Side-chain replacements in a nanobody designed against a DUF1064 protein

The surface covered by the binder is mostly β-strand, bordered by loops and part of a helix, and belongs to a DUF1064 domain-containing protein from Ligilactobacillus pobuzihii. The binder is a 115-residue nanobody, numbered sequentially along its chain. All structures and binding outcomes here are computed, and none were measured.

Target: MLDGYRFDSQQEASFYRQFIRGKCQQVSVHRPIRIIEPYQLGGTDCKGHDYKPDFVVIDQSGRGHLIDVKNSFTGYGVKADARLRFALIQSTQNQPVEVVIPRKGWFWLKIMDTKKKFEPIKMTSLDYDIHDYIGQ

Starting design: QVQLQESGGGLVQPGGSLRLSCAASGSISSDWFRGWYRQPPGKQREWVATIDDEGRTKYADSVKGRFAISRDNAKNTVYLQMNDLKPEDTAVYYCNAWLLLKPSWGQGTQVTVSS

Predicted structure:
């Protein structure tokens, strides 16, 4: 437990320590986002669906980041169900999911599910505008 | 949509105190972060303080120790207690809320610190 947060992996804790702690206007950890509201299918009730990003961050410039920490960008590291959840958030809410792999002093950044291959970007801080990399 | 309304601004002498309020109404089902920003005369808007839904606070260095952000969830209202006010604190103060990382802004309340 660090700063009152529980992390599910060493990679999440590492990302928090290096790039979030003391460097952002705000953060939440593992807080659910409603991505599908409860709905009717004919005459029957259907459940809503949530997604828990690893972090939601307001950076030093006031920009929001949805962050998911992974060990790799391969199909082994980012499984099909995660990719579908990312696509749902991105398509329904127009909010990029920033998939990151932390290293010592920097991290890889990738947006999944792009038509044109998104080559991972080396970043040293969260103080960036994702739209510089995906367009407006 | 969320609608935000600031109040509590005014004219105060240096060393004085003010308490700003920011009431929210409308659709706020995922209101994780609330914040205060300010725009000094002729300058860009700058961050002041942020509070999350669990009451965790963060402050800009220029106000740390003098300002306190708090929230009353029952009233859906966020406060900014401003103590030991200085002329450089003169600004229009805006509150905001992030709804799925999209900020919504209030209309602002003027704070003027002068002798």
């Amino acid at each position: 437990m660090l700063d009152g947060y529980r992390f599910d992996s060493q990679q999440e804790a590492s990302f928090y320590r290096q790039f979030i702690r003391g460097k952002c206007q705000q953060v939440s950890v593992h807080r659910p986002i409603r991505i599908i509201e409860p709905y009717q299918l004919g005459g029957t009730d259907c459940k809503g669906h949530d997604y828990k990003p690893d972090f939601v961050v307001i950076d030093q410039s006031g920009r929001g980041h949805l962050i998911d920490v992974k060990n790799s960008f391969t199909g082994y590291g980012v499984k099909a169900d995660a990719r579908l959840r990312f696509a749902l958030i991105q398509s329904t809410q127009n909010q990029p999911v920033e998939v990151v792999i932390p290293r010592k002093g920097w991290f890889w950044l990738k947006i999944m599910d792009t038509k044109k291959k998104f080559e991972p970007i080396k970043m040293t801080s969260l103080d960036y505008d994702i739209h510089d990399y995906i367009g407006q | 949509q969320v609608q935000l309304q600031e109040s509590g601004g005014g004219l105060v002498q240096p060393g004085g105190s003010l308490r700003l309020s920011c009431a929210a109404s409308g659709s706020i089902s995922s209101d994780w972060f609330r914040g205060w920003y300010r725009q000094p005369p002729g300058k860009q808007r700058e961050w002041v303080a942020t509070i999350d839904d669990e009451g965790r606070t963060k402050y800009a260095d220029s106000v740390k120790g003098r300002f306190a952000i708090s929230r009353d969830n029952a009233k859906n209202t966020v406060y900014l207690q401003m103590n030991d006010l200085k002329p450089e604190d003169t600004a229009v103060y805006y509150c905001n809320a992030w709804l799925l990382l999209k900020p919504s802004w209030g209309q602002g309340t003027q704070v003027t610190v002068s002798s």

Replacements are always in the binder. Each mutant is built on and compared with the running best, initially the starting design.

W98V replaces a CDR3 tryptophan that rests against target I58. Predicted binding is far weaker than that of the running best. No reliable bound structure emerges, perhaps because valine is too short to cover the hydrophobic isoleucine.

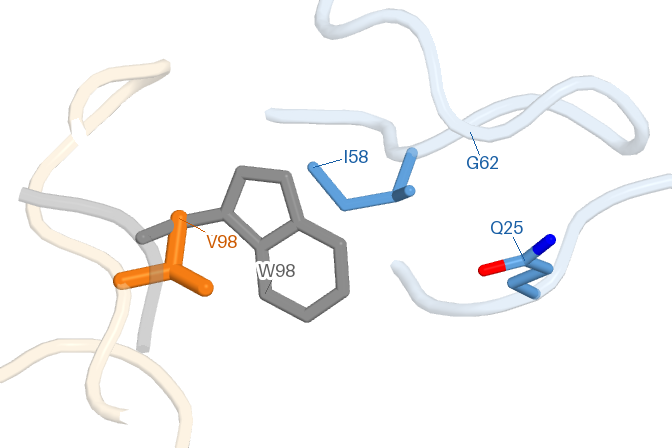
W98V near target Q25, I58 and G62, with the old side chain gray, the new one orange and target residues blue. In every panel, a dashed line is a polar contact in that particular model; the discussion ignores those that don't recur across predictions.

R56T replaces a CDR2 arginine that lies against target Y5 and hydrogen-bonds through its backbone to target Q26. Were the binder to take it on, predicted binding would hardly change, so the running best stands. Threonine loses Y5 but keeps the backbone bond, suggesting that the Y5 contact is dispensable here.

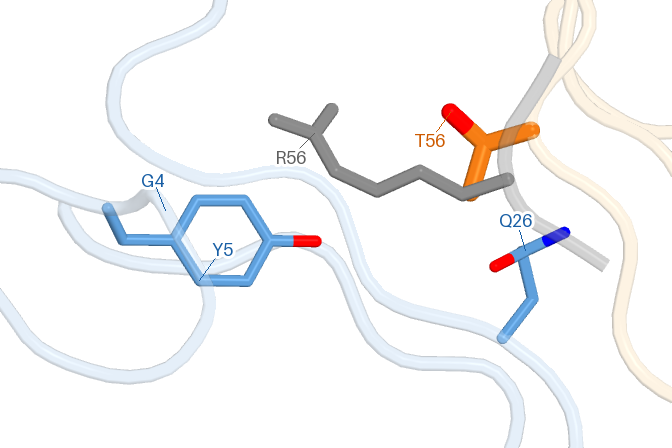
R56T near target G4, Y5 and Q26.

W98L puts leucine in place of the tryptophan on target I58. Predicted affinity declines steeply, again without a dependable model of the complex. Since neither aliphatic residue substitutes, the site probably needs tryptophan's broad ring as well as its hydrophobicity.

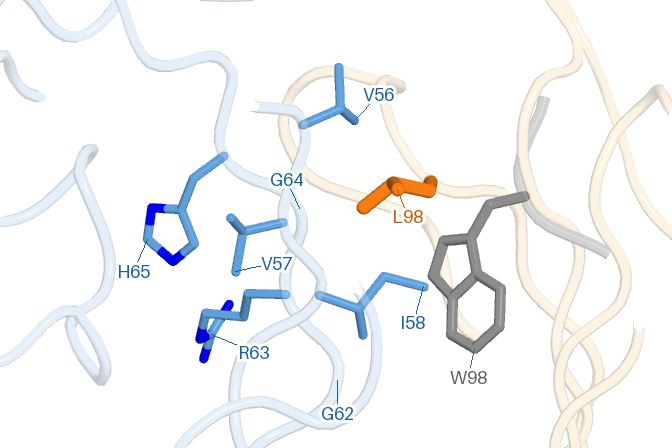
W98L near target V56, I58 and G62.

F33I changes a CDR1 phenylalanine that spans target Q26, V27, S28, V56 and I58. In the prediction, this mutant looks like a long step backward. Its placement is uncertain; a branched side chain presumably cannot cover these strands as a flat ring does.

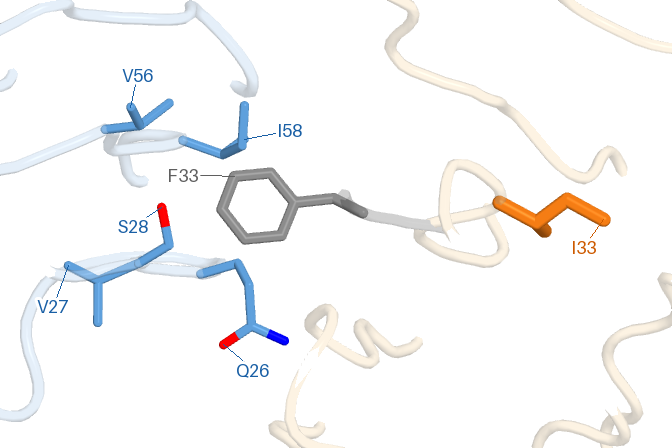
F33I laid onto the earlier design's pose, near target Q26, S28, V56 and I58.

F33W/K58F enlarges that ring and replaces a CDR2 lysine lying against target Q25 and Q26. Modelled binding is far weaker than that of the running best, and no convincing complex forms. Tryptophan may crowd the site, or phenylalanine may suit the polar glutamines poorly; the two effects cannot be separated.

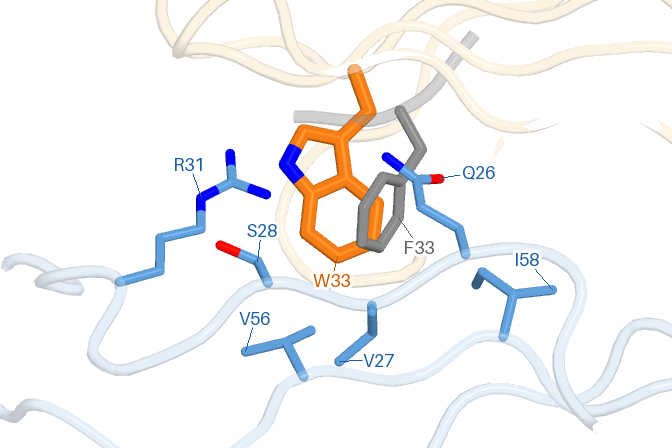
F33W near target Q26, S28, R31, V56 and I58.

T57A trims a CDR2 threonine that makes no persistent contact with the target. The computed result is an improvement in binding, and this becomes the running best. Alanine makes no lasting contact either. Binder W98 gains a hydrogen bond to the backbone of target G62, while binder T50 and K102 lose theirs to the target backbone. These shifts do not clearly explain the gain.

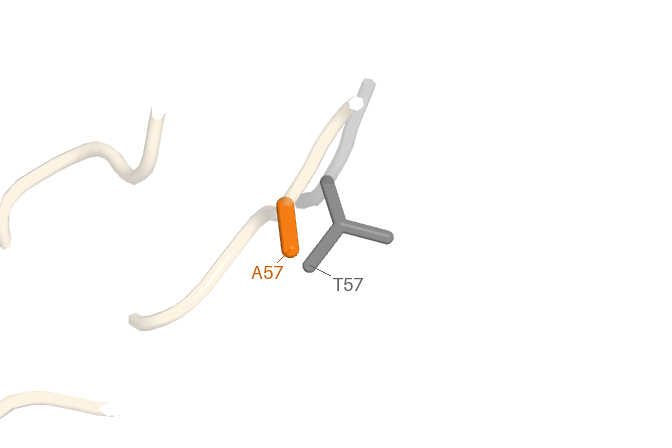
T57A, with no target residue close enough to be drawn.

L101W enlarges a CDR3 leucine nestled among target V56, G64, H65, L66 and Q95. Predicted affinity falls below the running best. Tryptophan reaches target I33 and Q93 and hydrogen-bonds to Q95, but leaves V56, G64 and H65, so it seems too bulky for leucine's niche.

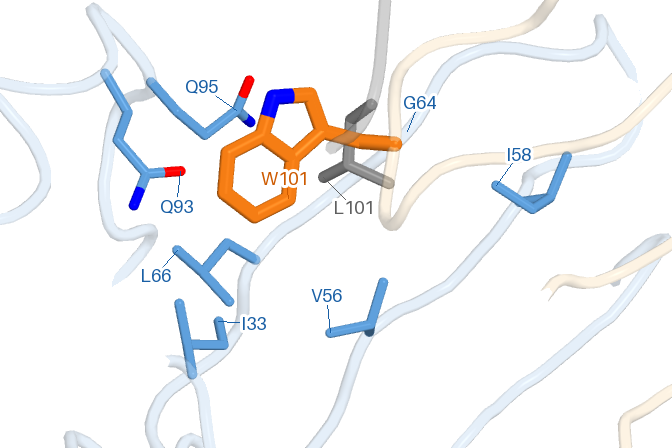
L101W near target I33, V56, L66, Q93 and Q95.

W32Q/L101Q puts glutamine both in that niche and in place of a CDR1 tryptophan covering target R31, P32, I33 and V56. As modelled, it looks like a step backward. Binder Q32 finds no stable partner, while binder Q101 hydrogen-bonds to target Q95 and the P96 backbone but loses target V56. The new bonds apparently fail to repay the nonpolar contact lost across the two sites.

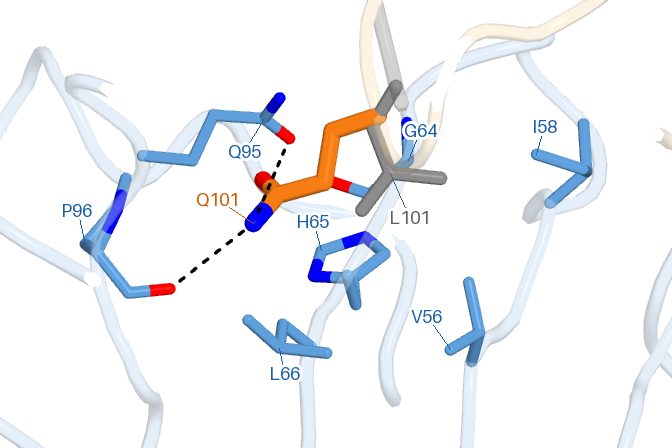
L101Q near target V56, L66, Q95 and P96.

F33Y/L99V adds a hydroxyl to the ring lying across the target strands and shortens a CDR3 leucine with no regular target contact. Predicted binding is on par with the running best, which is retained. Tyrosine keeps target Q26, V56 and I58 and hydrogen-bonds to S28, while valine remains out of contact. Preserving the six-membered ring probably preserves the fit.

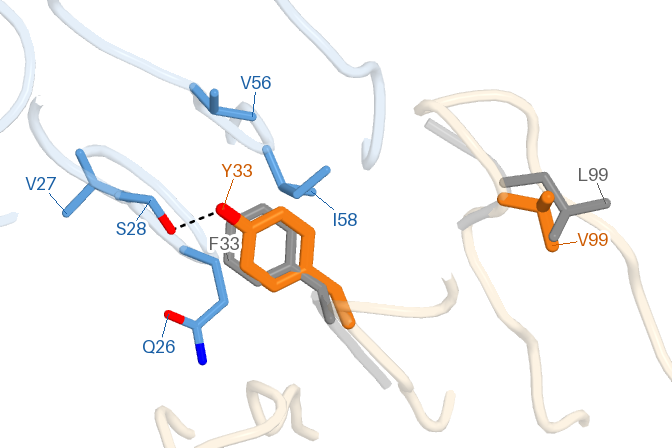
F33Y/L99V with target Q26, V27, S28, V56 and I58.

F33E/L101V replaces the phenylalanine and leucine that both touch target V56. Were the binder to adopt both, a large loss of binding would be expected. No trustworthy arrangement is found. A charge against hydrophobic strand residues is a plausible cause, although valine may also underfill the leucine's niche.

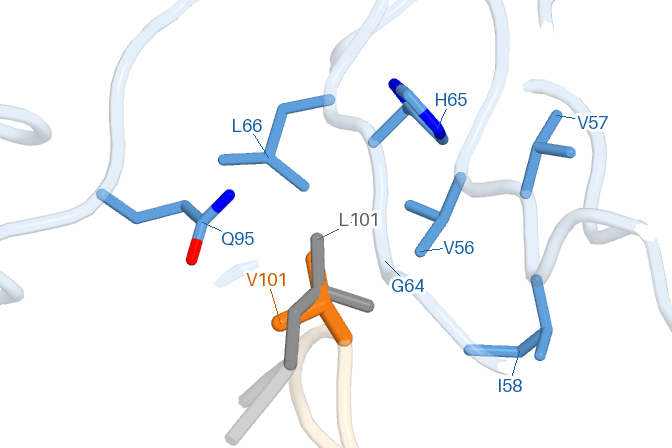
L101V near target V56, G64, H65, L66 and Q95.

W32E/L101N makes polar replacements for the tryptophan over target R31 to I33 and the leucine beside target L66. Computed affinity drops far below the running best. Glutamate only grazes target R31, and asparagine retains just G64 and Q95. Both abandon target V56, again suggesting that this patch needs nonpolar cover.

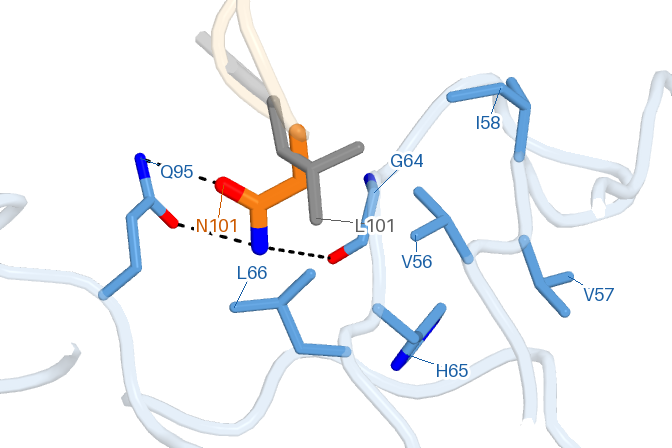
L101N near target V56, G64, L66 and Q95.

D53L/K58N replaces two CDR2 residues, an aspartate salt-bridged to target R31 and the lysine against target Q26. In the prediction it looks like an improvement, and it becomes the running best, keeping T57A. Leucine scarcely reaches R31, whereas asparagine hydrogen-bonds to target Q26 and the Q25 backbone. A short amide may suit this polar stretch, but neither replacement can be credited alone.

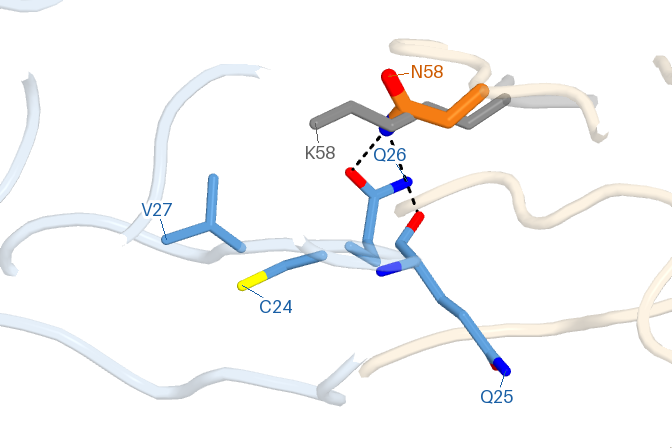
K58N near target C24, Q25, Q26 and V27.

L100M changes a CDR3 leucine now resting on target I33 and V56. Predicted binding is weaker than that of the running best. Methionine keeps target I33 but exchanges V56 for Q93, so its flexible, unbranched chain may fill the hydrophobic patch less snugly.

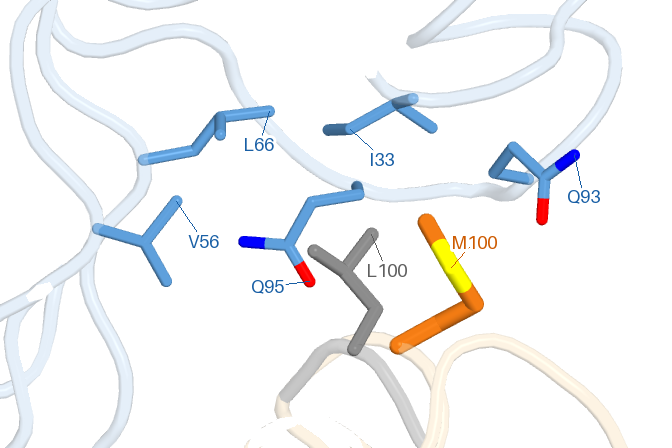
L100M near target I33, V56 and Q93.

W32L shrinks the tryptophan, which now covers target S28, R31, P32, I33 and V56. The expected result is a loss of binding. Leucine reaches only target R31 and V56, and binder L100 also loses the latter. Hydrophobicity without the ring's breadth appears insufficient.

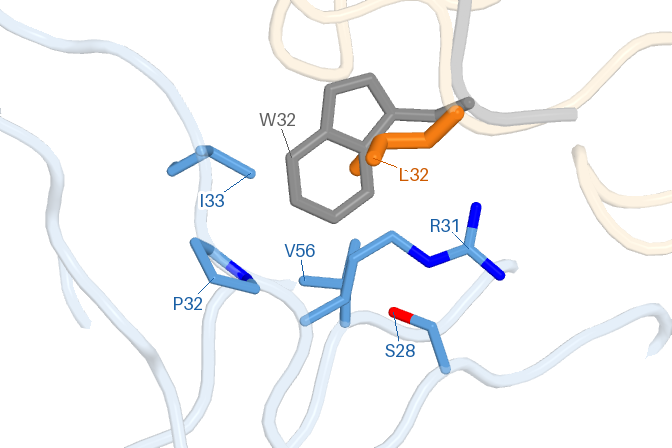
W32L near target S28, R31, P32, I33 and V56.

F33T/T50N replaces the strand-spanning phenylalanine and a CDR2 threonine that touches target Q26. Predicted affinity declines sharply, and the binder cannot be placed with confidence. Removing the ring may be enough to explain this, as with F33I, leaving the effect of T50N unknown.

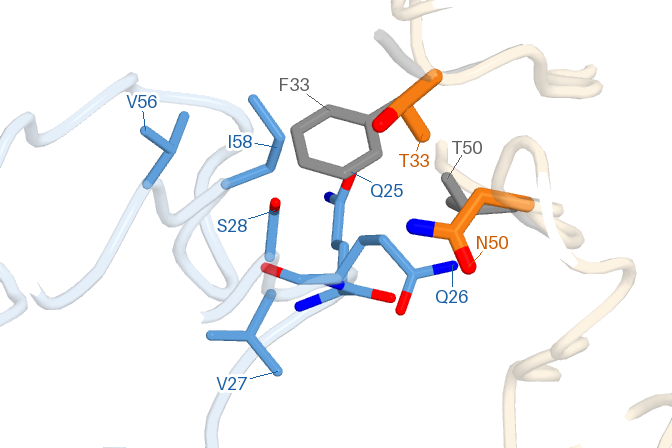
F33T/T50N laid onto the earlier design's pose, near target Q25, Q26, V56 and I58.

W32E, this time alone, puts an acid in place of the tryptophan beside target R31. As computed, it looks like a step backward. Glutamate forms a salt bridge with R31 and a hydrogen bond with target S28, but gives up target P32, I33 and V56. Covering those nonpolar residues seems worth more than pairing the charge.

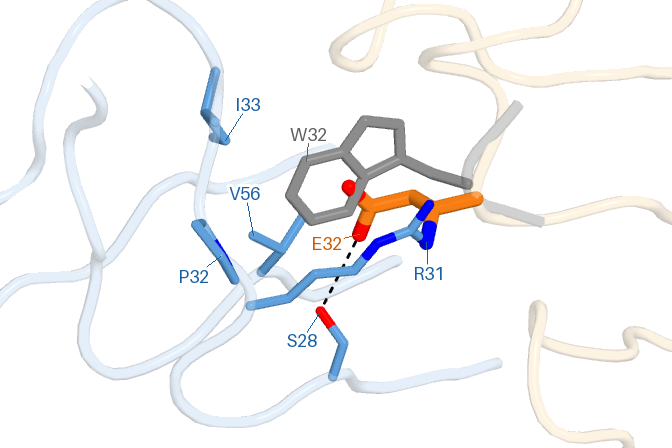
W32E near target S28, R31, P32, I33 and V56.

D52E/R56L lengthens a CDR2 aspartate that brushes target Q26 and V27 and replaces the arginine on target Y5. Modelled binding is far weaker than that of the running best. Glutamate gains a salt bridge to target R31, and leucine keeps the Q26 backbone bond but loses Y5. Since R56T loses Y5 without evident cost, a disturbance around R31 is one possibility: binder D31 loses its backbone bond there, and binder W32 and L100 each lose a contact nearby.

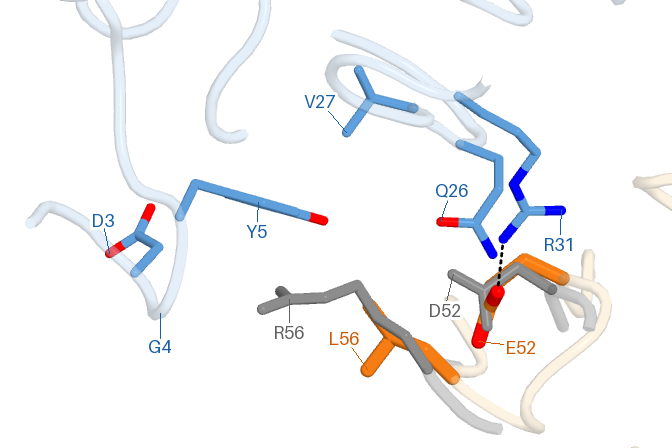
D52E/R56L near target Y5, Q26 and R31.

D31I replaces a CDR1 aspartate whose backbone hydrogen-bonds to target R31. The predicted result is an improvement in binding, making this the running best. Isoleucine keeps the same bond, and binder D52 settles against target Q26. The contacts offer little explanation for the gain.

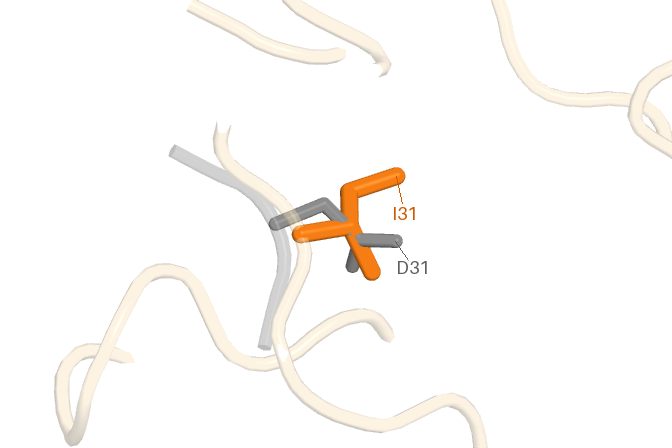
D31I, with no target residue close enough to be drawn.

The best design overall is D31I/D53L/T57A/K58N. It has a confidently modelled interface and is predicted to bind far better than the starting design.

Final design: QVQLQESGGGLVQPGGSLRLSCAASGSISSIWFRGWYRQPPGKQREWVATIDLEGRANYADSVKGRFAISRDNAKNTVYLQMNDLKPEDTAVYYCNAWLLLKPSWGQGTQVTVSS

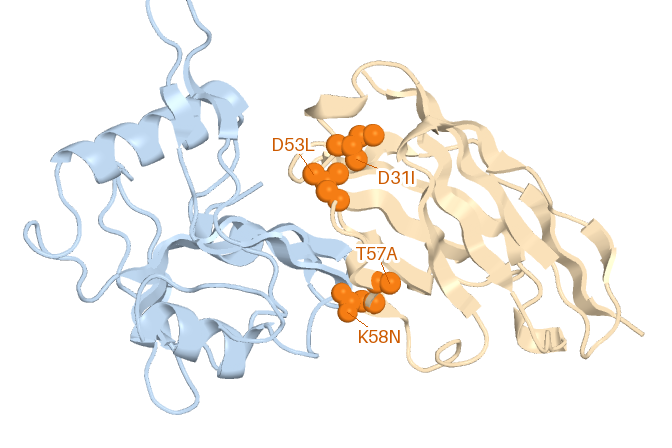
The final complex, with the target pale blue, the binder pale orange and side chains that differ from the start as orange spheres.

The predictions favor close nonpolar coverage of target I33, V56, I58 and L66. Aromatic residues carry much of it: tryptophan at binder positions 32 and 98, and phenylalanine at 33, where tyrosine also appears acceptable. Leucines at binder positions 100 and 101 complete the cover. Target Q25 and Q26 accommodate hydrogen-bonding partners, including binder Y37, N58 and the backbone at position 56, although N58 is favored only in combination with L53. Alanine at binder position 57 and isoleucine at 31 are preferred for reasons that remain unclear.

The predictions argue against removing the aromatic rings, enlarging binder L101 to tryptophan, or trading nonpolar coverage for polar bonds. Target R31 does not appear to need an acidic partner: the best design has no salt bridge to it, and gaining one does not make up for leaving the hydrophobic patch uncovered.